Scientist: The target is a fungal BolA-like protein: MLARLRPRSLRFYSTPSPPSGLSNNERALYQKLAKRFSPTALNVQDVSGGCGDFYAIVIASDEFKGLSKIKQHKLVNSALAEEIKSMHGLQLQTMLPGGK

The starting minibinder is: QNLKFYYVDFIYKDGSVERYTHILRDDDSDREIVNLTALLISEEEAKKLEVVRIVNPDSPGRAIYMKFDGNKPYYYYKDQ

Folding the sequences together gives this model.
């Protein structure tokens, strides 16, 4: 099941090439997550009006198999440890391929 | 710096509930937590919500309940 993203439409991007229209910061996060997790679905959205303060991330990956939701979230948090230092916060949803 | 995980329950007028995890700085005030959560809620979505409940699983107790007056968020505490 896909997470609800506010206030924008959810988009799935299954390749390391980021979609057009991402900010530089969104693109950097997208590329890092794509490389680390080889996701089947990935969306990265700055929800702070372009300030880079708060992001909503939806990610589906086989890397999450066998992990509790909290452990899945910690895995993503670890991968973004440097980037999180400059954020106020992050809304995160993780799932297995196929929307689980 | 330290991070804190919050459960954020979107409780809809139709009775459905969606739970999210927010990862925030541990020095955020409740007002800032509410303001950051409100950034994720469009005007259209706000109309469908009965209330948003924000729970810190590491510090059980009084939950933050967040509602909208038009586009403006307000909050109150309710014991669990």
């Amino acid at each position: 099941m896909l997470a609800r993203l506010r206030p924008r439409s959810l988009r799935f991007y299954s390749t390391p090439s980021p979609p057009s229209g991402l900010s530089n910061n969104e693109r950097a996060l997208y590329q890092k997550l794509a490389k680390r997790f080889s996701p089947t679905a990935l969306n990265v959205q700055d929800v702070s009006g372009g300030c880079g303060d708060f992001y909503a991330i939806v990610i589906a990956s086989d890397e999450f198999k066998g992990l509790s939701k909290i452990k899945q979230h910690k895995l993503v948090n670890s991968a973004l440890a440097e980037e999180i230092k400059s954020m106020h916060g992050l809304q995160l949803q993780t799932m297995l391929p196929g929307g689980k | 710096q330290n991070l804190k995980f919050y459960y954020v329950d979107f409780i809809y007028k139709d009775g459905s509930v969606e739970r999210y995890t927010h990862i925030l700085r541990d020095d955020d005030s409740d007002r800032e937590i509410v303001n950051l959560t409100a950034l994720l809620i469009s005007e259209e979505e706000a109309k469908k919500l009965e209330v948003v409940r924000i729970v810190n699983p590491d510090s059980p107790g009084r939950a933050i309940y967040m509602k909208f007056d038009g586009n403006k968020p307000y909050y109150y505490y309710k014991d669990q």

Colleague: Every structure and effect here is computed by comparing predicted complexes, and none is measured.

Scientist: Is predicted binding preserved, improved or reduced when the binder takes tyrosine 12 to leucine, arginine 25 to asparagine, leucine 36 to arginine and isoleucine 41 to proline?

Colleague: Reduced. The mutations fall in the first two strands, the first helix and a loop. Neither design can be placed reliably on the target, so contacts cannot explain the loss. The starting design remains the parent.

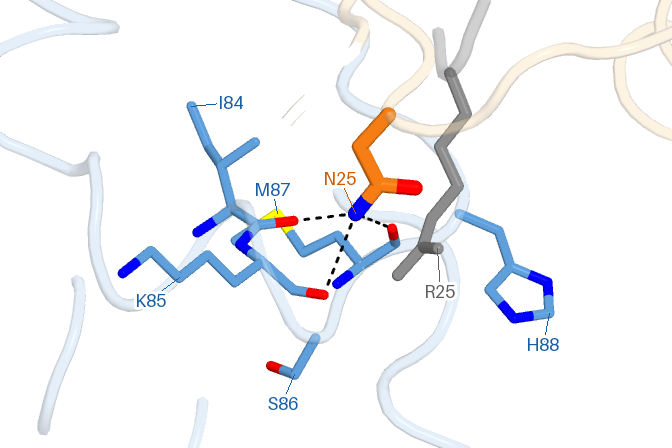
Arginine 25 to asparagine, with the old side chain gray, the new one orange and target residues including Ile84, Met87 and His88 blue. These views use one predicted model apiece and draw its polar contacts as dashes; only those that persist from model to model count as bonds in the text.

Scientist: How does threonine 21 to glutamine, in the second strand, affect the computed favourability of binding?

Colleague: It is essentially unaffected. Glutamine offers a longer polar side chain, but the binding geometry is uncertain with either residue, and Thr21 stays.

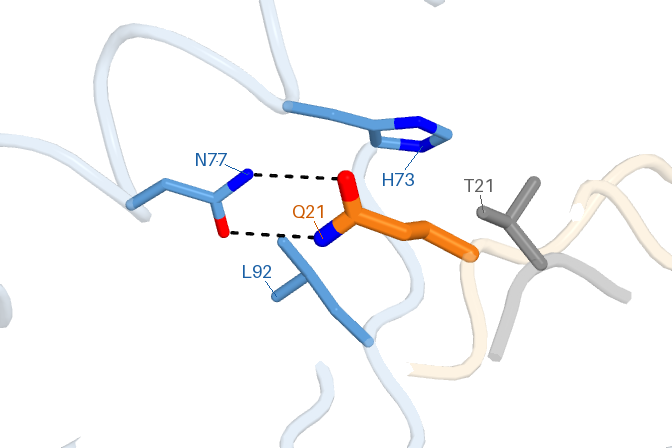
Threonine 21 to glutamine, with target His73, Asn77 and Leu92.

Scientist: Is the phenylalanine 10 to lysine mutant predicted to be the better binder?

Colleague: No, it is predicted to be comparable. Trading an aromatic ring for a flexible, positive side chain in the first strand leaves the docking unresolved, so the parent stands.

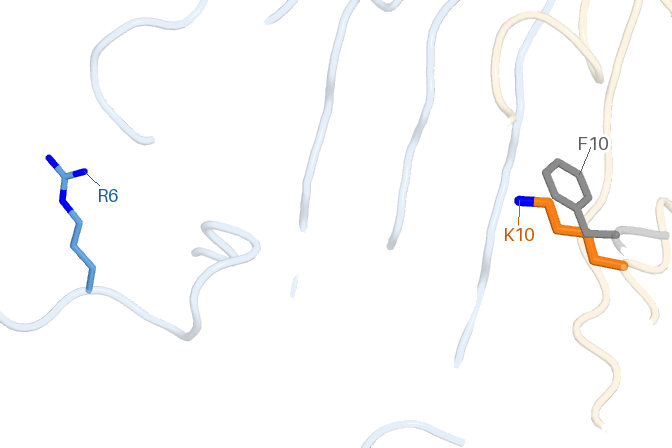
Phenylalanine 10 to lysine, with target Arg6.

Scientist: Does phenylalanine 5 to valine, also in the first strand, preserve, improve or reduce modelled binding?

Colleague: It preserves it. The smaller valine makes no consistent contact with the target, and the parent's placement is too uncertain to say what the ring does. Phe5 is retained.

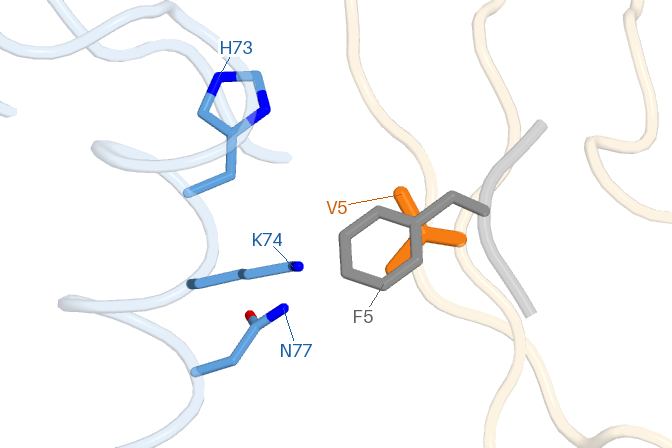
Phenylalanine 5 to valine, with target His73, Lys74 and Asn77.

Scientist: What does leucine 40 to methionine, in the first helix, do to the predicted favourability of binding?

Colleague: It stays about level. Methionine is similarly hydrophobic but longer and more flexible, and it brings no settled binding mode. The parent is unchanged.

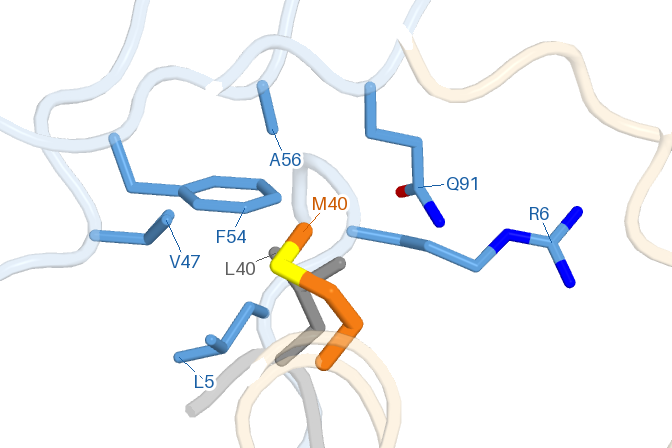
Leucine 40 to methionine, with target residues including Val47, Phe54 and Gln91.

Scientist: Do threonine 21 to serine, leucine 24 to histidine, leucine 39 to phenylalanine and leucine 40 to asparagine together make a better predicted binder?

Colleague: No, a worse one, and it is set aside. Two leucines, in the second strand and first helix, become polar, which may remove useful hydrophobic surface. With neither complex well defined, that is only a guess.

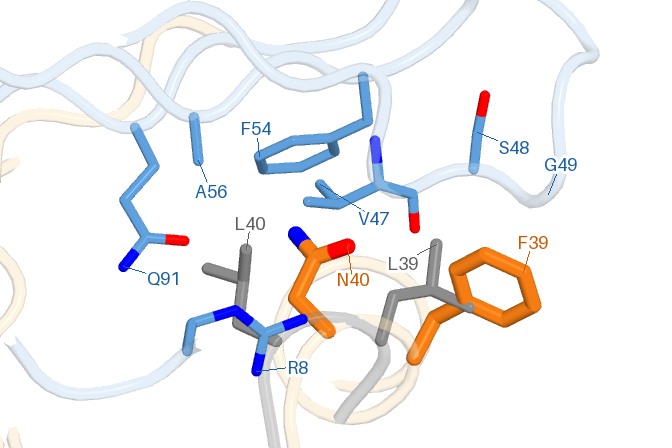
Leucine 40 to asparagine and leucine 39 to phenylalanine, with target residues including Val47, Ser48 and Phe54.

Scientist: Is predicted binding preserved, improved or reduced following leucine 40 to valine?

Colleague: Improved. The binder now has a well-defined position, with its Val40 resting against target Val47, Phe54 and Gln91. Since neither leucine nor methionine achieves this, the patch seems to suit a short hydrophobic side chain. This mutant becomes the parent.

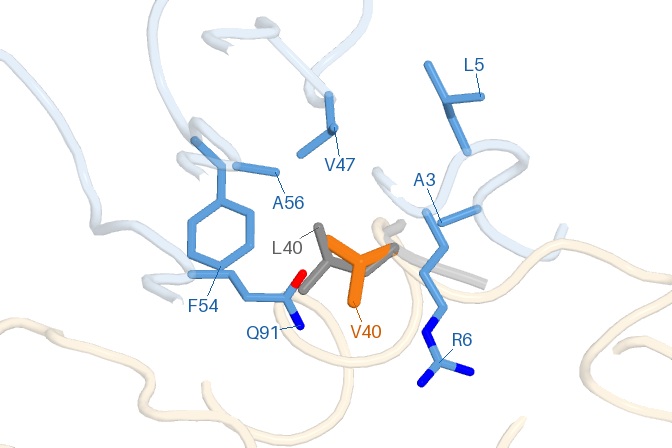
Leucine 40 to valine, with target residues including Val47, Phe54 and Gln91.

Scientist: How is the computed favourability of binding affected by serine 42 to tyrosine?

Colleague: It goes down. The binder's Ser42 sits in a loop and has no lasting contact with the target, yet with tyrosine the placement becomes uncertain again. There may be too little room for a ring, though the contacts don't establish that. Serine stays.

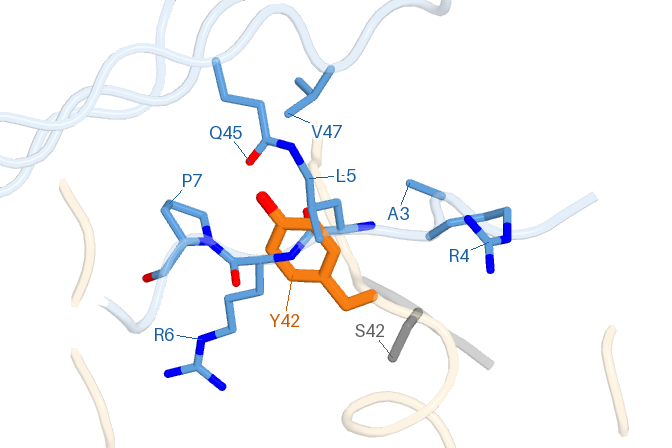
Serine 42 to tyrosine, overlaid on the parent's pose, with target residues including Arg4, Gln45 and Val47.

Scientist: Is tyrosine 7 to methionine, in the first strand, predicted to give a better binder?

Colleague: Yes, a far better one, and it is the new parent. The binder's Tyr7 lies against target Ile70, whereas Met7 has no regular partner on the target, so the contacts don't explain the gain. Perhaps the rigid ring hinders the rest of the binder from seating.

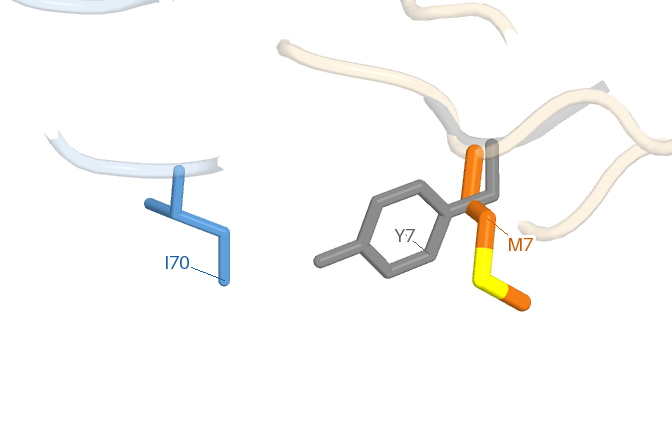
Tyrosine 7 to methionine, with target Ile70.

Scientist: Take tyrosine 20 to phenylalanine, histidine 22 to glutamine, glutamate 43 to lysine and valine 51 to proline. Is modelled binding preserved, improved or reduced?

Colleague: Greatly reduced, and the binder no longer docks reliably. In the parent's second strand, Tyr20 lies against target Gln91 and Gln93, and His22 hydrogen bonds to that same Gln91. Binder positions 43 and 51 make no consistent contact, though proline could disrupt the third strand. No one mutation can be blamed, and none is kept.

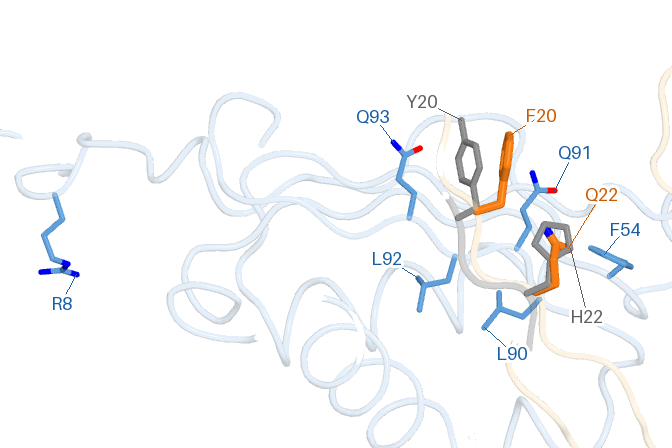
Tyrosine 20 to phenylalanine and histidine 22 to glutamine, with target residues including Phe54, Gln91 and Gln93.

Scientist: How does predicted favourability respond to leucine 3 to phenylalanine, phenylalanine 10 to arginine, aspartate 28 to leucine and proline 57 to valine?

Colleague: It goes up, and all four pass into the parent. In the binder's first strand, Phe3 keeps leucine's contact with target Ile84, and Arg10 hydrogen bonds to target Gln91, which phenylalanine only grazes. In its loops, Leu28 gives up aspartate's hydrogen bond and most of its contact with target His88, while position 57 still has no steady partner.

Elsewhere, binder Phe5 gains contact with target Ile70. Binder Arg25 loses hydrogen bonds to the target backbone at Ile84, Lys85 and Met87, but now leans on Met87 and pairs backbone to backbone with His88. The credit belongs to the set as a whole.

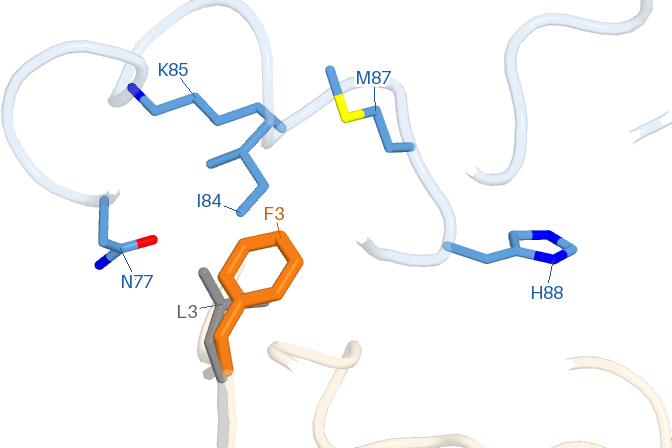
Leucine 3 to phenylalanine, with target residues including Asn77, Ile84 and Met87.

Scientist: Is the leucine 39 to glutamate mutant expected to bind better?

Colleague: No, far worse. From the binder's first helix, Leu39 rests on target Ser48, while glutamate only brushes Ser48 and its neighbour Val47. Lost packing and a charge beside a hydrophobic patch are plausible costs. Leucine stays.

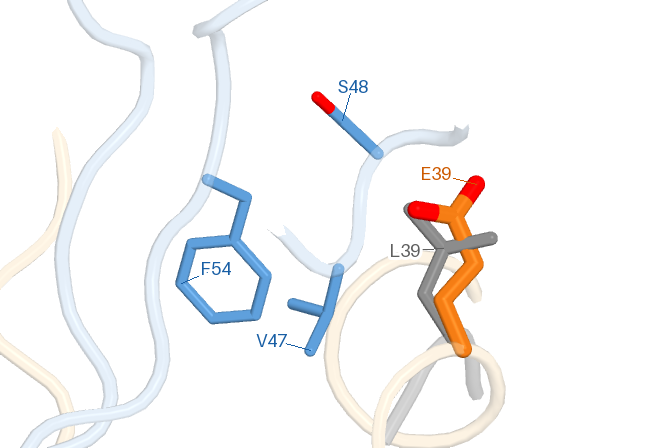
Leucine 39 to glutamate, with target Val47, Ser48 and Phe54.

Scientist: Does histidine 22 to asparagine preserve, improve or reduce predicted binding?

Colleague: It reduces it sharply. The binder's His22 fits against target Phe54 and Gln91 and hydrogen bonds to the latter. Asparagine still touches that glutamine but loses both the bond and the aromatic contact, probably because it is too small to span them. The parent keeps histidine.

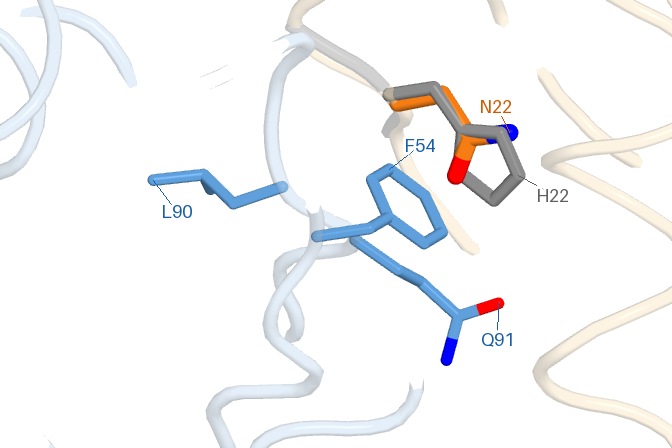
Histidine 22 to asparagine, with target Phe54, Leu90 and Gln91.

Scientist: What happens to computed favourability with arginine 10 to phenylalanine, isoleucine 23 to glutamate, arginine 25 to glutamine and valine 40 to phenylalanine?

Colleague: It falls steeply, and no clear binding mode remains. All four parent residues touch the target, including Ile23, which nestles among target Asn77, Ile84 and Leu90. A charge there, or a large ring in place of the binder's Val40, could be costly, but the effects can't be separated. The parent stands.

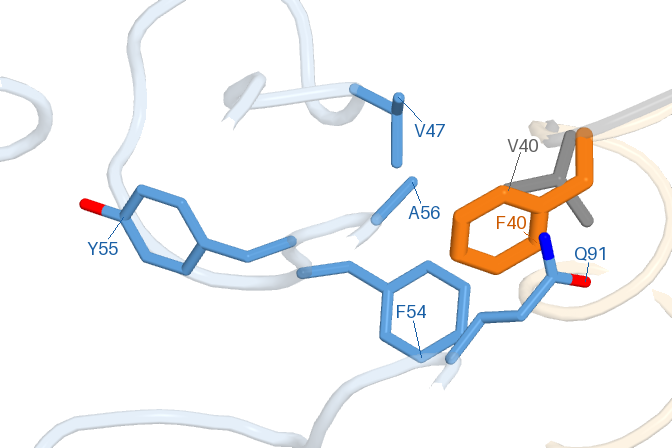
Valine 40 to phenylalanine, overlaid on the parent's pose, with target residues including Val47, Phe54 and Gln91.

Scientist: Is histidine 22 to leucine predicted to make the better binder?

Colleague: No, a much worse one, so histidine stays. Leucine keeps contact with target Phe54 and Gln91, and binder Leu39 even gains contact with that Phe54, but the hydrogen bond is gone. Asparagine loses it too, which suggests that packing alone is not enough here without a well-placed polar atom.

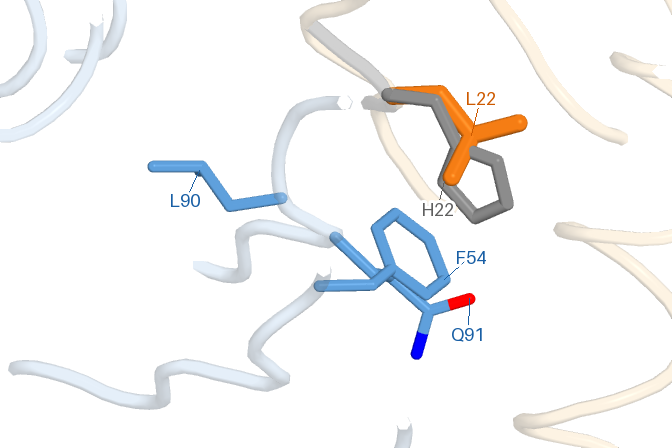
Histidine 22 to leucine, with target Phe54, Leu90 and Gln91.

Scientist: Is modelled binding preserved, improved or reduced after arginine 25 to leucine?

Colleague: Reduced. This second-strand position keeps its backbone hydrogen bond and packing with target His88, but loses target Met87. Arginine's longer reach probably matters, and its charge may too. It is retained.

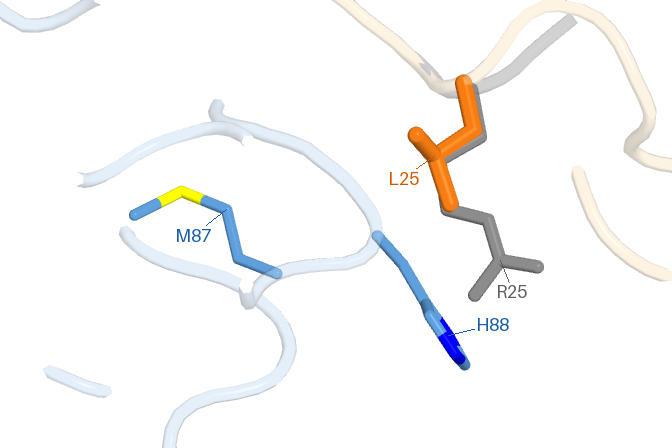
Arginine 25 to leucine, with target Met87 and His88.

Scientist: How does phenylalanine 5 to tryptophan affect the predicted favourability of binding?

Colleague: It hardly moves. Either ring lies along the target helix at His73, Lys74 and Asn77. Tryptophan loses target Ile70, and binder Ile23 stops packing against target Leu90, so the larger ring may be offsetting those losses. Phe5 stays.

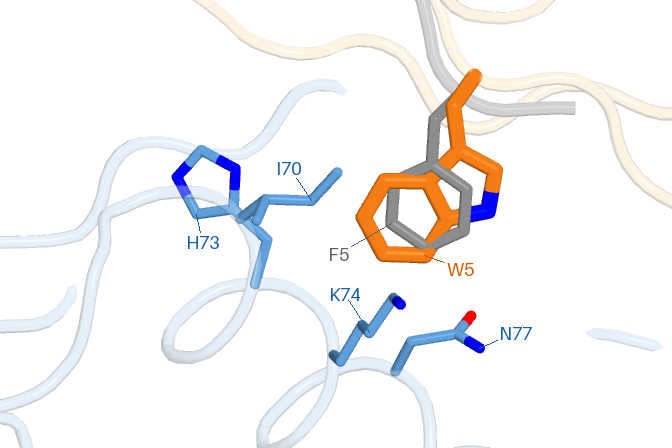
Phenylalanine 5 to tryptophan, with target Ile70, His73, Lys74 and Asn77.

Scientist: Is a mutant with phenylalanine 5 to tyrosine, leucine 36 to phenylalanine, leucine 39 to valine and valine 40 to isoleucine predicted to bind better?

Colleague: No, far worse, and the binder shifts. Its Tyr5 hydrogen bonds to target Asn77 but packs only against Lys74. The binder's first helix largely lets go: Phe36 just skims target Phe54, Val39 loses target Ser48, and Ile40 leaves valine's patch and merely grazes target Arg4. Binder His22 also loses target Phe54. These conservative swaps apparently spoil the fit in combination, and none is kept.

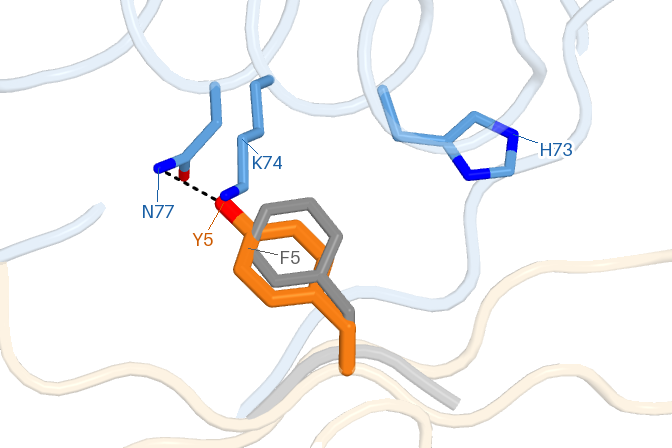
Phenylalanine 5 to tyrosine, with the parent overlaid on the mutant's pose beside target His73, Lys74 and Asn77.

Scientist: Which design comes out best overall?

Colleague: The current parent, predicted to bind far better than the start. It carries leucine 3 to phenylalanine, tyrosine 7 to methionine, phenylalanine 10 to arginine, aspartate 28 to leucine, leucine 40 to valine and proline 57 to valine.

Its sequence is: QNFKFYMVDRIYKDGSVERYTHILRDDLSDREIVNLTALVISEEEAKKLEVVRIVNVDSPGRAIYMKFDGNKPYYYYKDQ

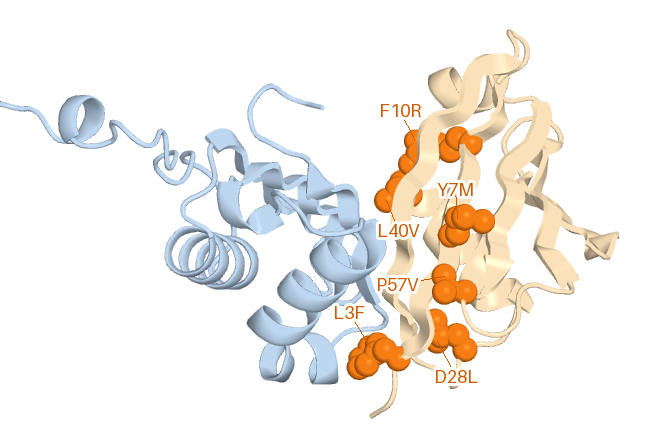
The final complex, with the target pale blue, the binder pale orange and side chains that differ from the start as orange spheres.

Scientist: What does this target want from a binder?

Colleague: The predictions favour a strand that pairs with the target's own, with binder Thr21, Ile23 and Arg25 making backbone hydrogen bonds to target Leu92, Leu90 and His88. On one face, they favour an aromatic ring at binder position 5 against the target helix, hydrophobic residues at 3 and 23 against target Ile84, and a long arginine at 25 reaching target Met87.

On the other face, the interface centres on target Phe54 and Gln91. Binder His22 touches both and hydrogen bonds to the glutamine, which binder Arg10 and Tyr20 also engage. Binder Leu24, Leu36 and a compact Val40 gather around target Phe54, with binder Leu39 on target Ser48.

The predictions argue against losing the hydrogen bond at binder position 22, putting glutamate at 39, enlarging 40, or placing tyrosine at 7 or 42.